# Side-chain changes in a nanobody against a TonB C-terminal domain

The nanobody covered a surface made mostly of β-strands, with a few adjoining loop residues, on a TonB C-terminal domain-containing protein from Dyella jiangningensis. Every structure and outcome here was computed, and none has been checked by experiment.

Target sequence: MRQVTLALGQTSTGATPLEQPVPVYPPSLQVLHMPPQDIEARLVVDAQGKVGEVRVKDEAQADPSHRQFIEAVRAAAMRWTFVPWRTQQWAADANGDAHSVGDHAQPFEVGYLFRFAMNGDAPVVEVRAKPQ

Starting nanobody: EVQLVESGGGLVQPGGSLRLSCAASGSISSNNVMAWYRQAPGKGRELVAGITYSGGTAYADSVKGRFTISRDNAKNTLYLQMNSLRPEDTAVYYCAFIRNSEDIIIQDRYWGQGTLVTVSS

Predicted starting complex, target first:
Amino acid sequence: MRQVTLALGQTSTGATPLEQPVPVYPPSLQVLHMPPQDIEARLVVDAQGKVGEVRVKDEAQADPSHRQFIEAVRAAAMRWTFVPWRTQQWAADANGDAHSVGDHAQPFEVGYLFRFAMNGDAPVVEVRAKPQ
Amino acid sequence: EVQLVESGGGLVQPGGSLRLSCAASGSISSNNVMAWYRQAPGKGRELVAGITYSGGTAYADSVKGRFTISRDNAKNTLYLQMNSLRPEDTAVYYCAFIRNSEDIIIQDRYWGQGTLVTVSS
Repeated sequence: MRQVTLALGQTSTGATPLEQPVPVYPPSLQVLHMPPQDIEARLVVDAQGKVGEVRVKDEAQADPSHRQFIEAVRAAAMRWTFVPWRTQQWAADANGDAHSVGDHAQPFEVGYLFRFAMNGDAPVVEVRAKPQ
Repeated sequence: EVQLVESGGGLVQPGGSLRLSCAASGSISSNNVMAWYRQAPGKGRELVAGITYSGGTAYADSVKGRFTISRDNAKNTLYLQMNSLRPEDTAVYYCAFIRNSEDIIIQDRYWGQGTLVTVSS
């Protein structure tokens, strides 16, 4: 989910994932064959398309094993990159023809749901974009 | 399934130019990102530039102002114009096709075979 809103007279490109390293299922937890673990994270992305912060829902309440999944998500997501979100400002001239008067890279936020599961002895990590 | 074929690599003197091409075929949807990566001897593969279907671009700092990524969506072809080449640009350059999905699967990524660029006096 993107935390961006276009202003009147604007268009935008980008805010699209480029590099998405997969979180690593914590090795010490694989032997336990835990039920699926869901981690909801919000990625704070700078104007260059780099993730600067990962905020995880309910992190303060996480027990020790759930915290390991959170740290796996943070470690991976901090290495994610995006095509920068760029906005273009448009204005009309005296003839009503549009032309660009500005072009800016902008920071944004986006949400993802990470699911850690075991398929037999094989760890599986699934990632889904979360709408706003 | 997507197939990618790169071309345009070669030997060039410092300060020279090359243009790389990558033809994509197969199951091409409009929800994708194409990118150039490179790998120098003894190093990991690194992003050089990426471009969305709608034309948004990203560049590695080391190539900004010298390289230009572009695409022709009608031909499903990706280009990289490389100007002011330096010896440190020597690498195998790989085309990547990144299909975005709204579902729970991490992005499908497809890679070409690579094309060698050597910048040497």

Numbering runs sequentially along each chain, without an antibody scheme. At the start, the binder's Val33 (CDR1) and Thr52 (CDR2) rested on target Thr16, with Thr52 also reaching Val83. Framework residues Tyr37 and Leu47 met target Glu19, and Leu47 also met Leu18. In CDR3, Ile104 lay against target Arg128, Gln107 hydrogen-bonded to Gln20, and Arg109 bonded to the Leu18 backbone. Each round modified the current lead, initially this design, and was compared with it.

## Round 1: I106L/R109M

The I106L/R109M variant was predicted to be strongly detrimental. In CDR3, Ile106 had made no lasting contact, while Arg109 had bonded to the backbone of target Leu18. Methionine cannot donate that hydrogen bond, which may explain why no reliable pose emerged, although the two changes were not separated.

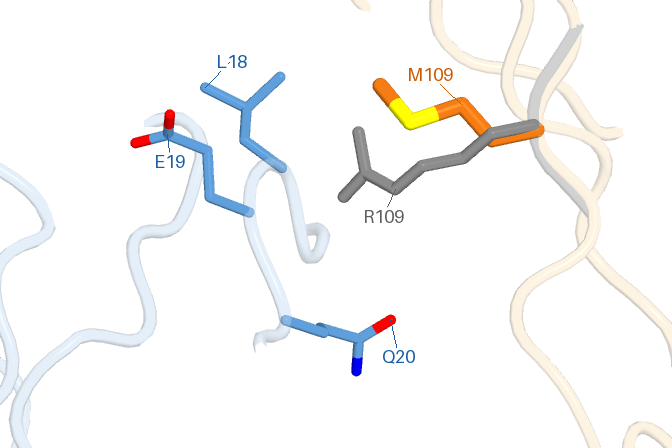
R109M, overlaid on the earlier pose near target Leu18, Glu19 and Gln20, with the old side chain gray, the new one orange and target residues blue. The close-ups each come from a single predicted structure, whose polar contacts are dashed; the text goes by what most predictions agree on, which may be fewer bonds.

## Round 2: N100D

It would seem that N100D left predicted affinity far lower. Asn100 in CDR3 had grazed target Thr16 and Pro17, and the variant could not be placed with confidence. Aspartate is similar in shape, so its negative charge was the likely problem.

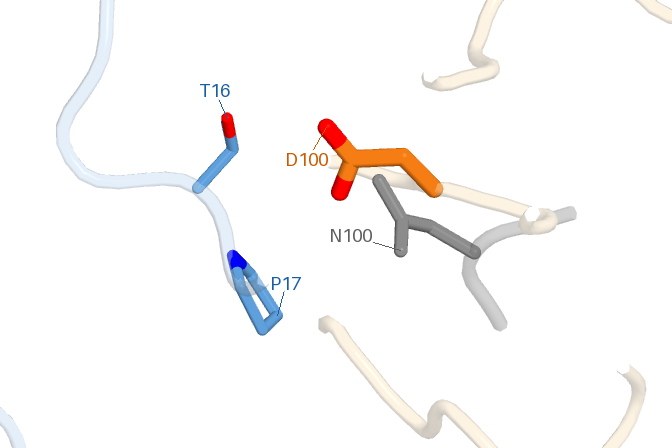
N100D beside target Thr16 and Pro17.

## Round 3: G56H/R109T

Note on G56H/R109T: it sharply weakened modelled affinity. Gly56 in CDR2 had sat just within reach of target Thr13 and Val83. Histidine added bulk there, while threonine was probably too short to replace Arg109's bond to target Leu18. Either could have caused the loss of a dependable pose.

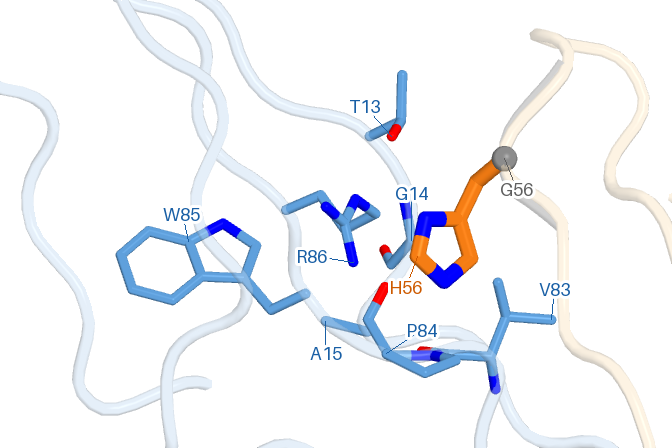
G56H, overlaid on the earlier pose near target Thr13, Gly14 and Val83.

## Round 4: G56N/I106T

The computed verdict on G56N/I106T was detrimental. Asn56 gained a hydrogen bond to target Thr13, and Thr106, like the isoleucine before it, held no regular contact. The binder's Gln107 traded its bond to target Gln20 for one to the Leu18 backbone. These contacts did not clearly explain the decline.

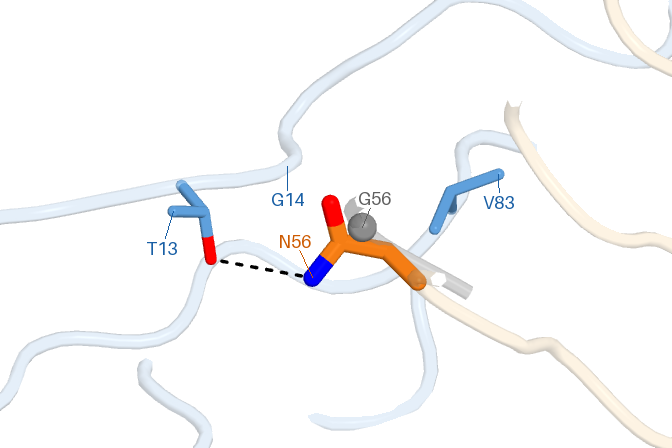
G56N beside target Thr13, Gly14 and Val83.

## Round 5: G56E/I106T

G56E/I106T appeared to leave predicted affinity much lower, with no credible pose. It differed from the previous variant only at binder position 56, so glutamate fared worse than asparagine there. A longer, charged side chain probably fitted poorly where glycine had skimmed target Thr13 and Val83.

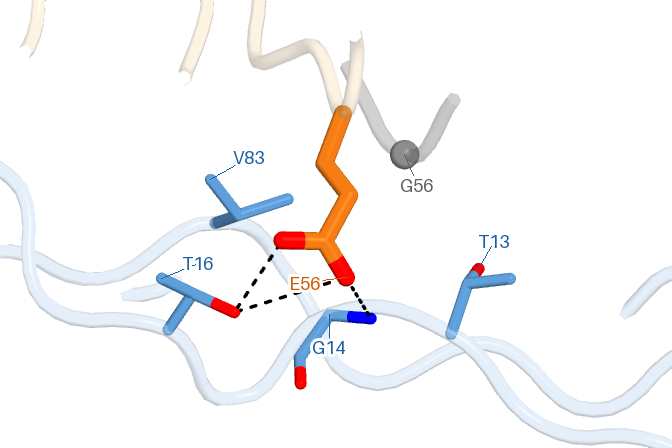
G56E near target Thr13, Gly14, Thr16 and Val83.

## Round 6: G56F

Note on G56F: it greatly weakened expected affinity, and the binder found no reliable placement. A ring might have extended glycine's faint contact with target Val83, but this single change suggested too little room, or a backbone that needed glycine's flexibility.

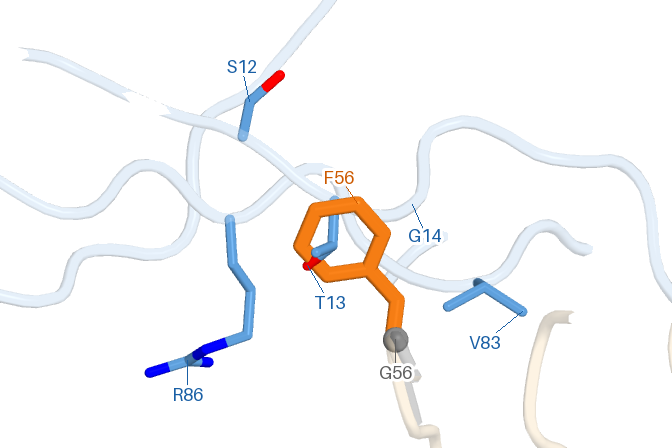
G56F, overlaid on the earlier pose near target Thr13, Val83 and Arg86.

## Round 7: I105H/I106L

The I105H/I106L variant was modelled as severely detrimental. In CDR3, Ile105 had brushed target Val127, and Ile106 had lacked a stable partner. Losing two neighboring β-branched residues may have reshaped the loop, but without a trustworthy pose the cause stayed open.

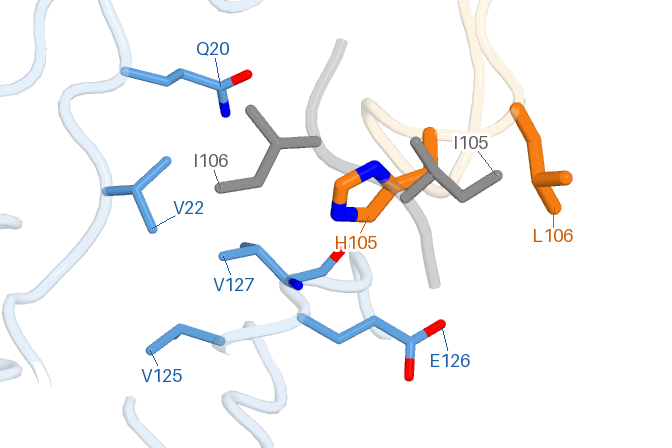
I105H/I106L near target Gln20, Val22 and Val127.

## Round 8: I98V

It would seem that I98V left computed affinity lower. Ile98 in CDR3 had only just reached target Leu18, and valine, one carbon smaller, lost that touch. Even this marginal hydrophobic contact apparently contributed.

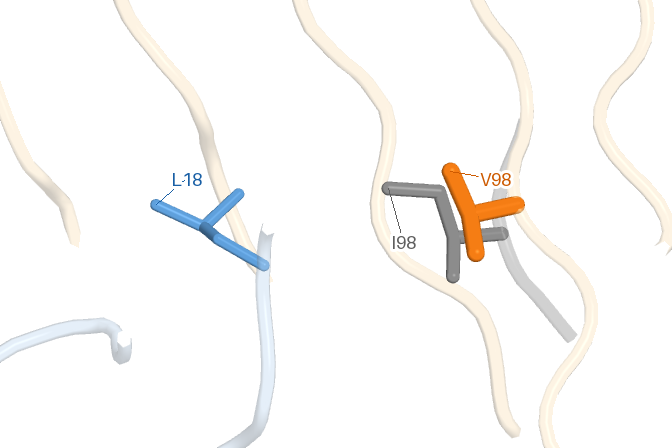
I98V beside target Leu18.

## Round 9: A58K

Note on A58K: it weakened predicted affinity by a wide margin and gave no convincing pose. Ala58 in CDR2 had lightly touched target Leu18, Val83 and Pro84. That nonpolar patch probably offered nothing to offset the cost of burying lysine's charge.

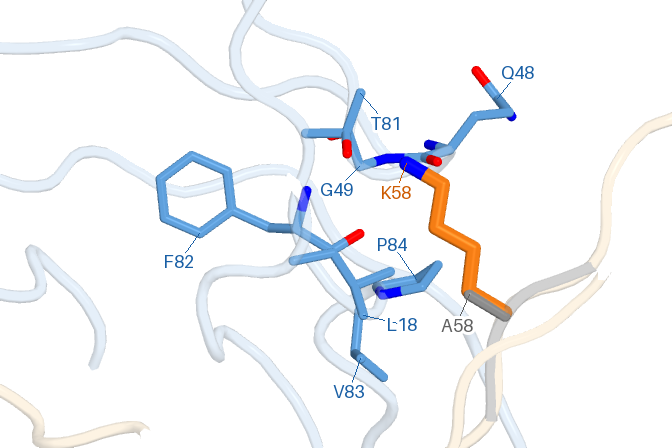
A58K, overlaid on the earlier pose near target Leu18, Val83 and Pro84.

## Round 10: T52S/R109Y

The computed verdict on T52S/R109Y was strongly detrimental. Serine removed a methyl group from Thr52, which had leaned on target Thr16 and Val83, and tyrosine displaced the arginine that bonded to target Leu18. With no dependable pose, this round could not apportion the loss. The starting design remained the current lead.

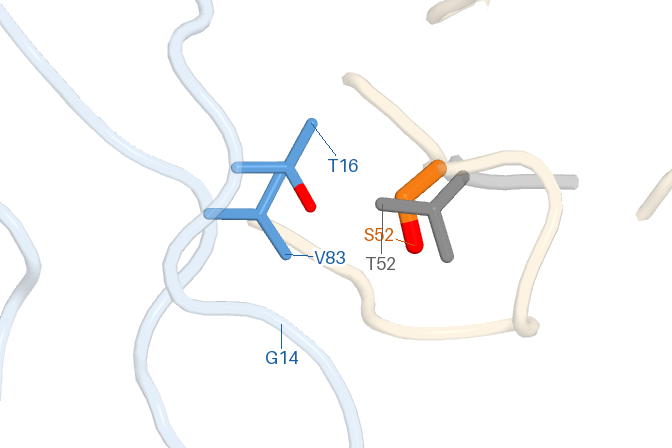
T52S near target Gly14, Thr16 and Val83.

## Round 11: S54D

S54D appeared to leave predicted affinity higher. Ser54 in CDR2 had scarcely met target Thr13, whereas aspartate settled against it. The slightly larger side chain presumably fitted this polar edge more closely. The variant became the current lead, and Asp54 was carried forward.

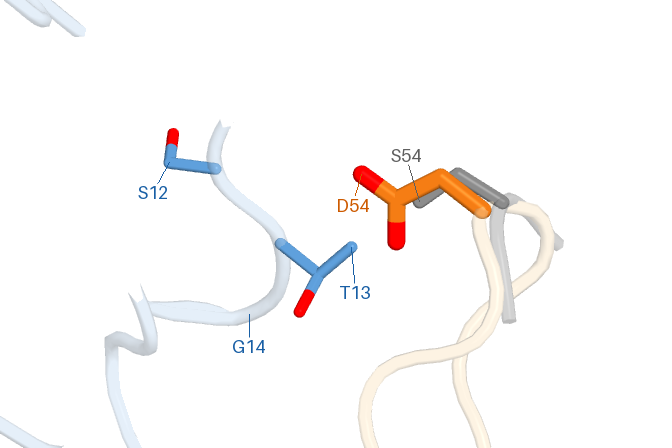
S54D beside target Ser12, Thr13 and Gly14.

## Round 12: G56Y

Note on G56Y: it markedly weakened modelled affinity. Glycine's light contact with target Thr13 and Val83 gave way to a model with no reliable placement. Tyrosine thus behaved like phenylalanine, again suggesting a cramped site or a turn that depended on glycine.

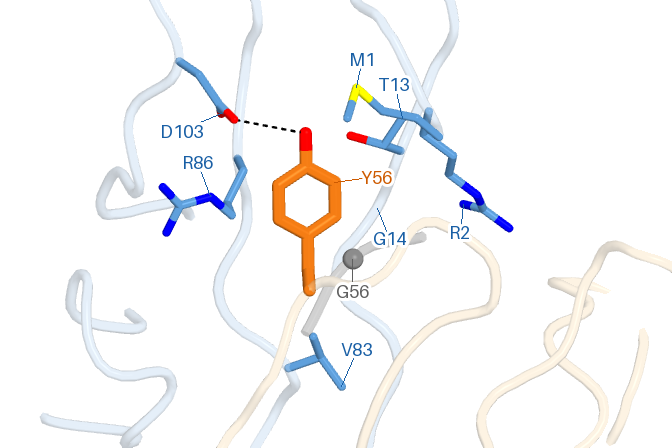
G56Y near target Thr13, Gly14, Val83 and Arg86.

## Round 13: G55I

The G55I variant was predicted to be detrimental. Neither glycine nor isoleucine at this CDR2 position kept contact with the target, so contacts offered no explanation. A β-branched residue may have strained the loop.

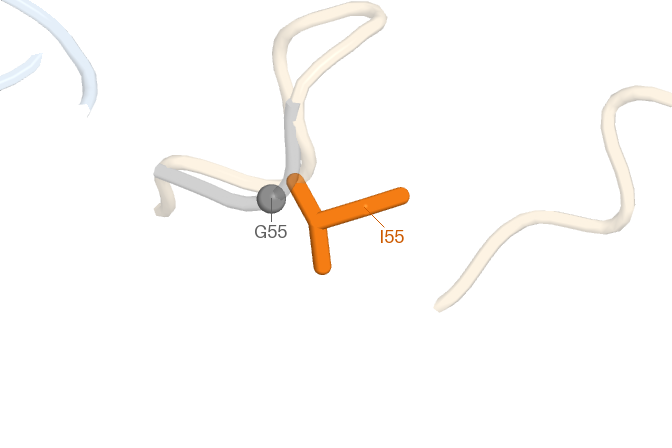
G55I, with no target residue close enough to be drawn.

## Round 14: T52S/A58I

It would seem that T52S/A58I left computed affinity higher. Ser52 kept threonine's contact with target Val83 but let go of Thr16. Ala58 had by now been resting on target Val83, and Ile58 lay against Pro84 instead. Elsewhere, the binder's Val33 gained contact with target Val83, and Asp54 bonded to the target's Gly14 backbone.

Isoleucine plausibly suited the nonpolar patch better than lysine had, though neither change could be credited alone. Serine's acceptance here also pointed toward R109Y as the trouble in round 10. Both changes were carried into the current lead.

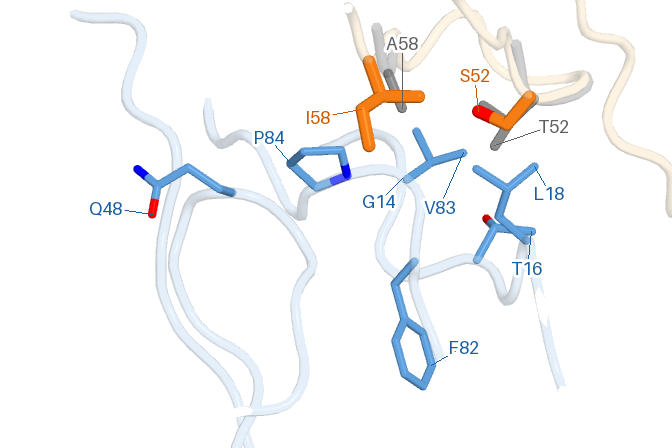
T52S/A58I near target Thr16, Leu18, Val83 and Pro84.

## Round 15: I98W/N100M

Note on I98W/N100M: it weakened expected affinity. Trp98 pressed on target Leu18, which isoleucine had only grazed. Met100 rested on target Pro17 but lacked the bond that Asn100 made to its backbone in the current lead.

The binder's Ile105 gained contact with target Ala129, and Ile106 with Val22 and Val127. However, binder Val33 came away from target Thr16 and Val83, and Gln107 no longer lay against target Gln20. The larger side chains may have shifted the binder, sacrificing more useful contacts than they added.

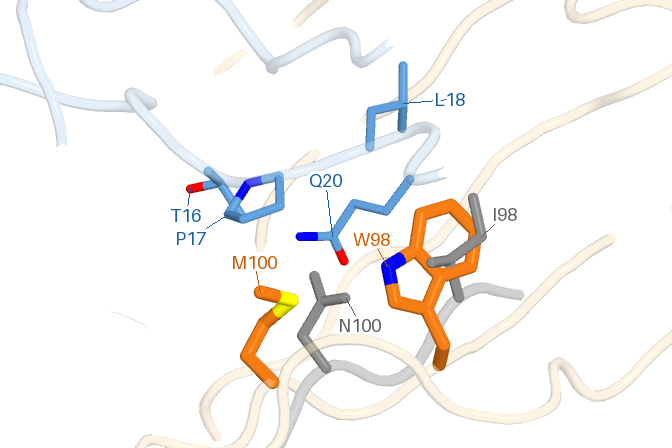
I98W/N100M near target Thr16, Pro17, Leu18 and Gln20.

## Round 16: N100V/I105L

The N100V/I105L variant was predicted to be about neutral. Val100 replaced asparagine's bond to the target's Pro17 backbone with packing against Thr16 and Pro17. Ile105 had lain against target Tyr112 and Val127, with a main-chain hydrogen bond to the latter, while Leu105 held no lasting contact. A gain may have offset a loss, or neither mattered much. The current lead was kept.

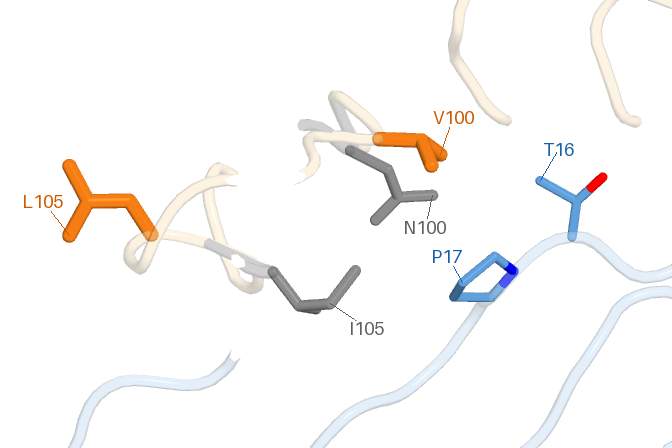
N100V/I105L near target Thr16 and Pro17, with the old binder overlaid on the new pose.

## The resulting design

The best design overall was T52S/S54D/A58I, from round 14. It was predicted to bind far better than the start, with moderate confidence in its interface.

Final sequence: EVQLVESGGGLVQPGGSLRLSCAASGSISSNNVMAWYRQAPGKGRELVAGISYDGGTIYADSVKGRFTISRDNAKNTLYLQMNSLRPEDTAVYYCAFIRNSEDIIIQDRYWGQGTLVTVSS

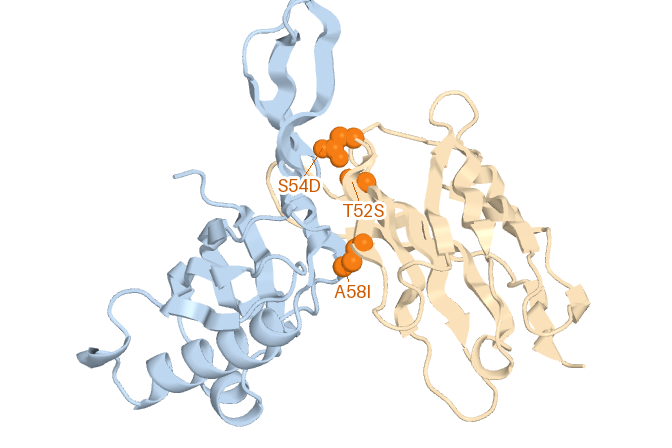
The whole final complex, with the target pale blue, the binder pale orange and side chains that differ from the start as orange spheres.

## What this target wants

The predictions favored a close-fitting CDR2: aspartate at binder position 54 against target Thr13 and Gly14, and small Ser52 together with hydrophobic Ile58 over target Val83 and Pro84. The binder's Val33 covered target Thr16 and Val83, Leu47 covered Leu18, and Tyr37 hydrogen-bonded to Glu19, though these three were never varied.

In CDR3, the models favored hydrogen bonding along the target's Pro17 to Gln20 stretch, supplied by Asn100, Gln107 and Arg109. Every variant lacking Arg109 fared far worse, although each carried a second change. Isoleucine was preferred at 98, near target Leu18. Ile105 met target Tyr112 and Val127, but leucine there was tolerated together with valine at 100.

The predictions argued against replacing the binder's Gly55 or Gly56, especially with a large side chain at 56, and against lysine at 58 or aspartate at 100. Added contacts did not by themselves mean better predicted binding.